A nanobody against a bacterial hexapeptide repeat transferase

The site on this hexapeptide repeat transferase from Eubacteriales poses a mixed chemical problem. Its loops present aromatic and aliphatic side chains among asparagines, serines, exposed backbone and a lysine, so a binder has to cover greasy surface while satisfying the polar groups beside it.

Target sequence: MFFVHRVLINARRIVITAYYRFVYRDRFVYGQHFKFRGNFKLYIEPTGRVEFGDNCFVNNYFSATSIKKIKIGNDCIFGEGVKIYDHNHKYSEKNAGISIHSQGFTSKEVSIGNNCWIASNVTILAGVHIGDNCVIGANCLIYKDVPAGSVIKHKEELMGGIQ

Starting nanobody: DVQLQESGGGSVQAGGSLTLSCTASGLDFKPTLMGWYRQAPGKERELIATIFTGDKISYKDSVQGRFIITRDNTGDNTKSTVTLQMNRLKPEDTAVYYCNTENLWTGKETWGQGTRVTVSS

All structures and outcomes here come from computation, and no affinity has been measured. Residues are numbered sequentially along each chain, without an antibody numbering scheme.

The first step, Leu33Gln in the binder's CDR1, gives predicted binding worse than that of the running best, here the starting design. Leu33 lies against the target's Val151 and Lys153, whereas the glutamine variant cannot be placed reliably. A polar amide is probably a poor partner for valine and the hydrocarbon stem of lysine.

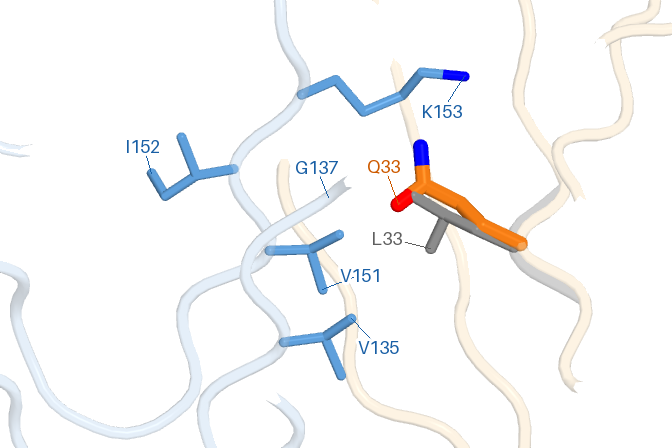
Leu33Gln, overlaid on the earlier pose near target Val151 and Lys153, with the old side chain gray, the new one orange and target residues blue. Throughout, dashed lines are the polar contacts of just the one model drawn; the text counts only contacts that most of the models share.

Predicted affinity following Lys56Thr in CDR2 turns out lower. Lys56 rests against the target's Asn133 and Val135, and with threonine the binding mode becomes uncertain. Lysine may serve here as a long packing arm that threonine is too short to replace.

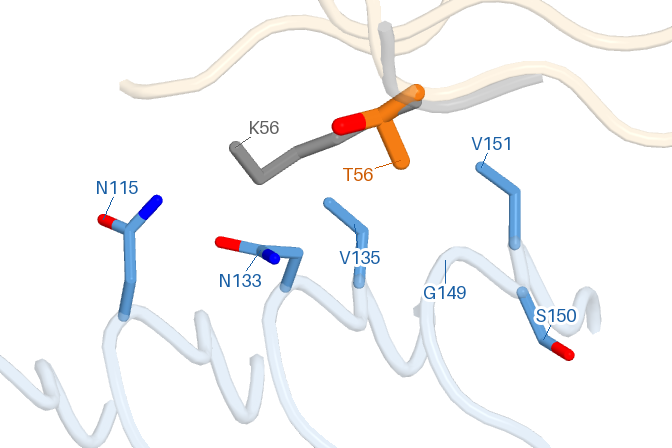
Lys56Thr, overlaid on the earlier pose near target Asn133 and Val135.

If the binder takes on Leu104Met in CDR3, its modelled engagement with the target is preserved. Like leucine, methionine contacts the target's Trp117 and Ala119 and keeps a backbone hydrogen bond with Ser120, but it gives up Val135. Elsewhere, binder Glu102 gains packing on target Gly137 and Ala138, while binder Ser58 loses its hydrogen bond to target Val151. Gains and losses seem to cancel, and Leu104 stays.

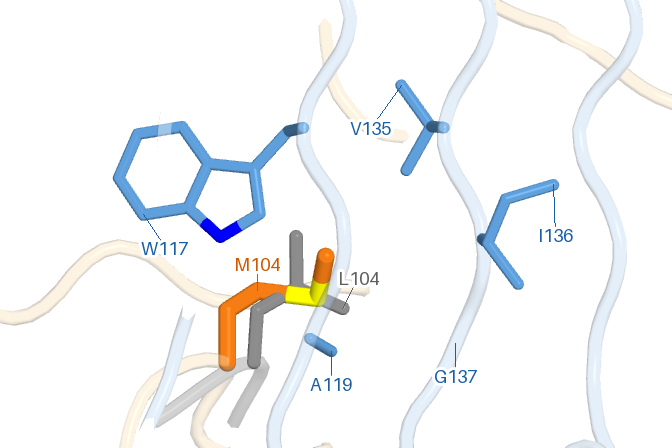
Leu104Met beside target Trp117, Ala119 and Val135.

Relative to the running best, Phe52Leu in CDR2 together with Trp105Phe in CDR3 makes the predicted interaction weaker. Phe52 covers the target's Trp117 and Val135, and Trp105 spreads across Phe57, Asn59, Ile77, Gly79 and Trp117. No dependable pose emerges for the variant. Both mutations shrink a hydrophobic side chain, which plausibly costs packing, but their effects cannot be separated.

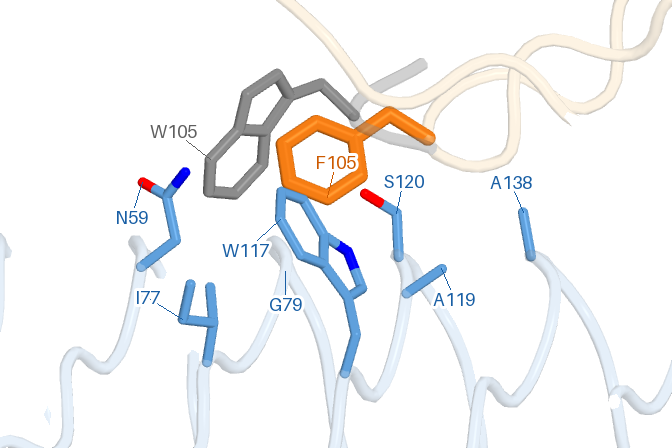
Trp105Phe among target Asn59, Ile77, Gly79 and Trp117.

By the model's reckoning, the variant with Pro31Ala in CDR1 and Gly54Pro in CDR2 is a stronger binder than the running best. Alanine sits against the target's Trp117 as proline does, position 54 has no lasting contact either way, and binder Trp105 loses its backbone hydrogen bond to target Ser120. These contacts do not explain the gain. Moving a proline from one loop to another may change their preferred shapes, though neither mutation can be credited alone. Both are carried forward.

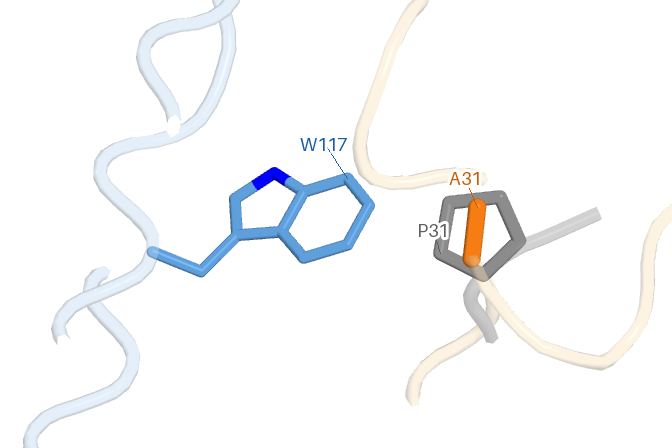
Pro31Ala beside target Trp117.

With Asp55Thr in CDR2, the binder is expected to bind about as strongly. Aspartate makes no consistent contact, and threonine only grazes the target's Gly149. Binder Trp105 regains its bond to target Ser120, but binder Glu44 comes near the like-charged target Glu157. Position 55 appears peripheral, and the mutation is not kept.

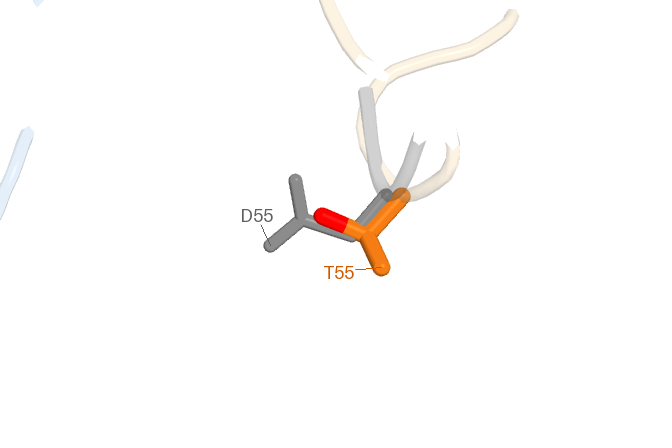
Asp55Thr, with no target residue close enough to draw.

Predicted binding after Leu33Val is better than that of the running best. Valine retains leucine's contacts with the target's Val151 and Lys153. Binder Thr50 now hydrogen bonds to the Val151 backbone and packs against Lys153, while framework Tyr37 trades its hydrogen bond to that lysine for packing. In CDR3, Leu104 loses its backbone bond to target Ser120 and Trp105 leaves target Asn59. Given the glutamine result, position 33 seems to need a nonpolar side chain, and a compact one may let its neighbors settle closer. Val33 is kept.

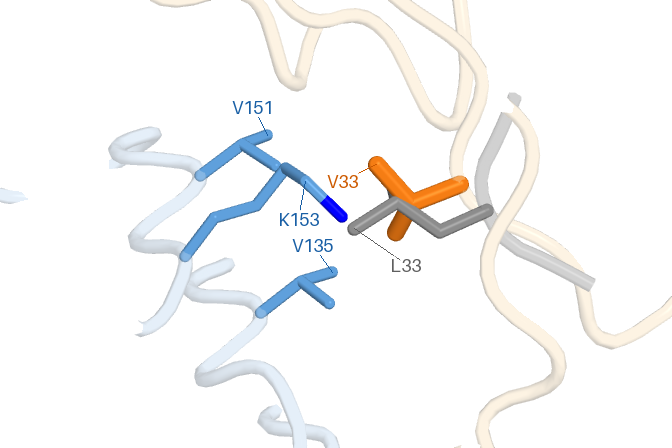
Leu33Val beside target Val135, Val151 and Lys153.

Computed affinity following Thr50Ile in CDR2 is essentially unchanged. Isoleucine still meets the target's Val151 and Lys153 but has no hydroxyl for the backbone hydrogen bond, and binder Val33 loses touch with both residues. The larger side chain may simply take over that packing. Thr50 remains.

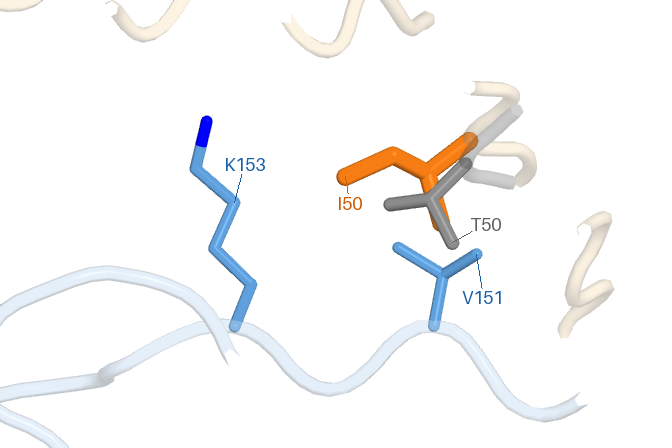
Thr50Ile beside target Val151 and Lys153.

If the binder takes on Ala31Thr, its engagement is predicted to be impaired. Both residues contact the target's Trp117, and binder Trp105 even picks up target Gly79, so the contacts offer no clear cause. A branched, polar side chain may fit less comfortably against the indole ring than a methyl group.

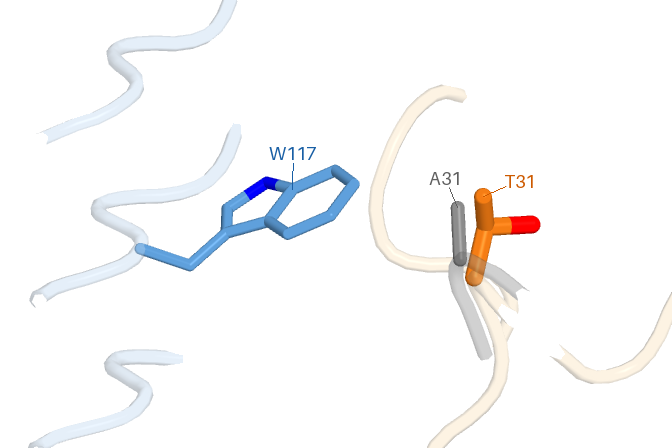
Ala31Thr beside target Trp117.

Relative to the running best, Leu104Arg makes the modelled interaction much weaker. Leucine occupies a nonpolar patch formed by the target's Trp117, Ala119 and Val135, and the arginine variant has no convincing placement. Since methionine is tolerated, the likely trouble is a bulky charged group that would have to shed water on a greasy surface.

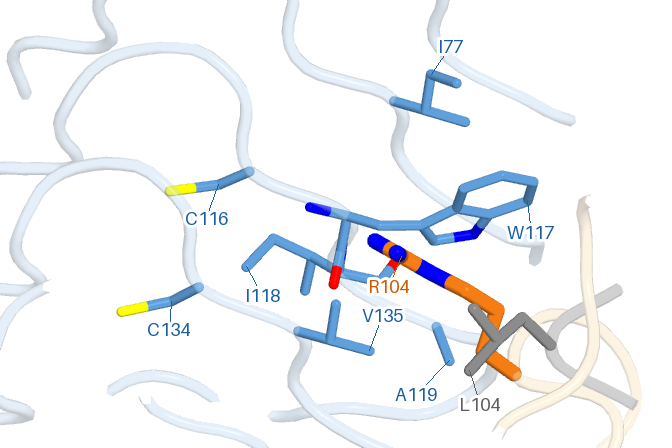
Leu104Arg, overlaid on the earlier pose near target Trp117, Ala119 and Val135.

By the model's reckoning, the Ser58Arg variant, altered in CDR2, is a far weaker binder. Serine tucks against the target's Val151 and hydrogen bonds to its backbone, while with arginine the complex is poorly defined. Such a close approach to the main chain probably leaves no room for a long side chain.

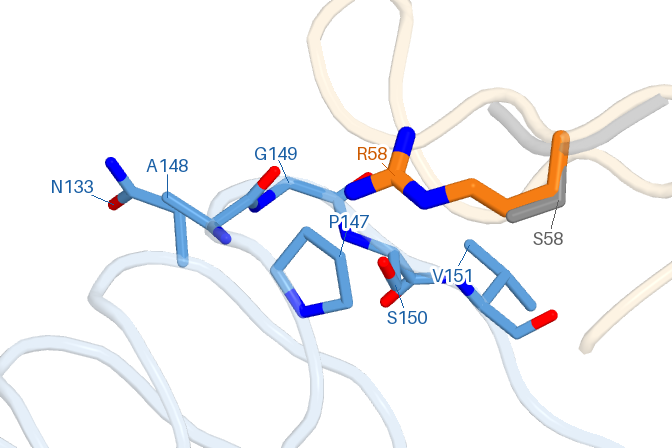
Ser58Arg, overlaid on the earlier pose near target Gly149, Ser150 and Val151.

Edited by Lys56Gly, the binder is expected to bind much less strongly. Glycine has no side chain to lay on the target's Asn133 and Val135, and the model settles on no trustworthy pose. As with threonine, lost reach is a plausible cause, and glycine may also loosen the loop.

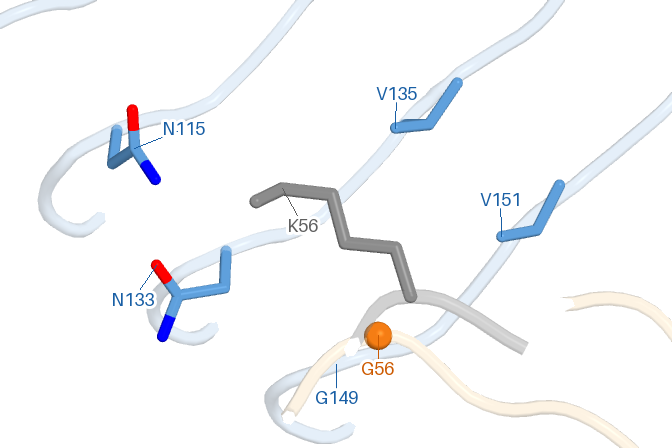
Lys56Gly near target Asn133 and Val135.

Predicted binding after Phe29Ala in CDR1 is better than that of the running best. Neither residue makes sustained contact with the target, so any benefit is presumably indirect, perhaps through the shape of the loop. Ala29 is carried forward.

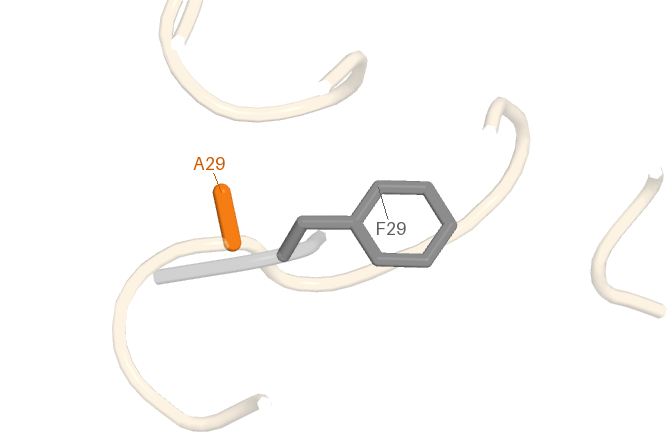
Phe29Ala, with no target residue within drawing range.

Modelled affinity following Lys30Pro and Ala31Ile, both in CDR1, turns out far lower. Position 30 brushes the target's Trp117 and position 31 packs against it, before and after. Proline could strain the loop, and isoleucine could crowd the ring as threonine may, but this step cannot apportion the loss.

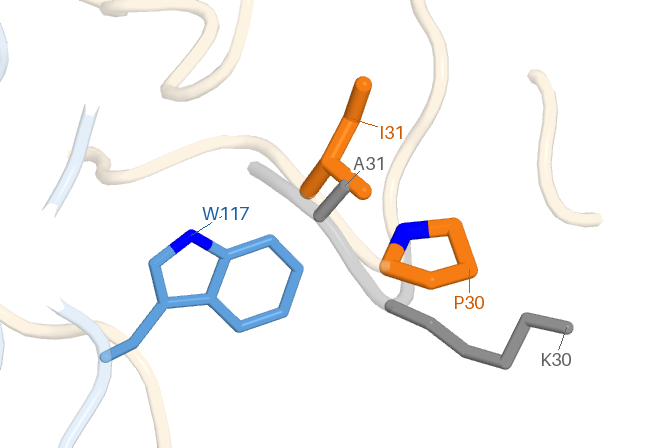
Lys30Pro and Ala31Ile beside target Trp117.

If the binder takes on Thr53Asp in CDR2, its predicted engagement is enhanced. Neither threonine nor aspartate holds a steady contact with the target, so the interface leaves the gain unexplained. Asp53 is kept.

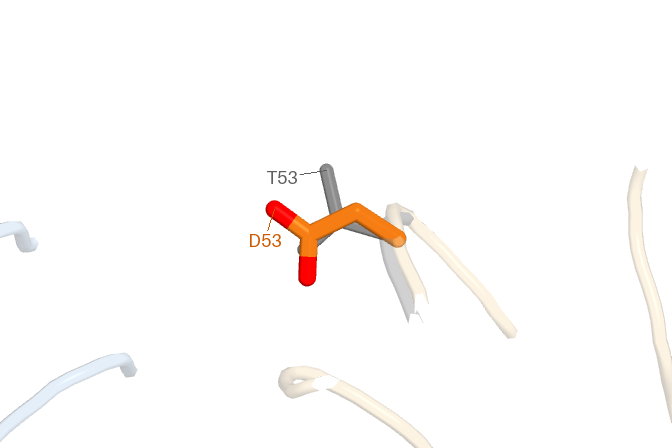
Thr53Asp, with no target residue near enough to show.

The best design overall carries Phe29Ala, Pro31Ala, Leu33Val, Thr53Asp and Gly54Pro. It is predicted to bind far better than the starting nanobody, with a confidently modelled interface.

Final nanobody: DVQLQESGGGSVQAGGSLTLSCTASGLDAKATVMGWYRQAPGKERELIATIFDPDKISYKDSVQGRFIITRDNTGDNTKSTVTLQMNRLKPEDTAVYYCNTENLWTGKETWGQGTRVTVSS

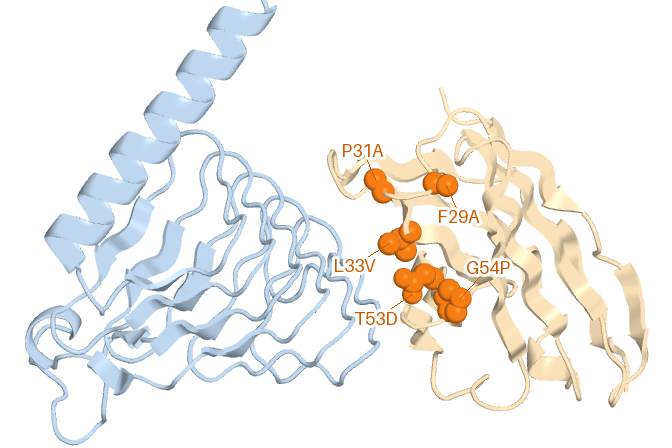
The final complex, with the target pale blue, the binder pale orange and side chains that differ from the start as orange spheres.

The predictions favor nonpolar cover for the target's Trp117 and its neighbors, supplied by binder Phe52, Trp105 and a leucine or methionine at 104, with a small alanine at 31. Around target Val151 they favor binder valine at 33, threonine or isoleucine at 50, and a small hydrogen-bonding serine at 58, while the long Lys56 reaches target Asn133 and Val135. In the final model, target Lys153 forms salt bridges with binder Glu102 and Glu109 and a hydrogen bond with Asn100, though no step varies these partners. Away from direct contact, the favored binder has Ala29, Asp53 and Pro54, the last tested only alongside Ala31.

The changes to avoid in the binder, by the same predictions, are arginine at 58 or 104, glutamine at 33, a short side chain at 56, threonine at 31, proline at 30 combined with isoleucine at 31, and shrinking the aromatics at 52 and 105 together.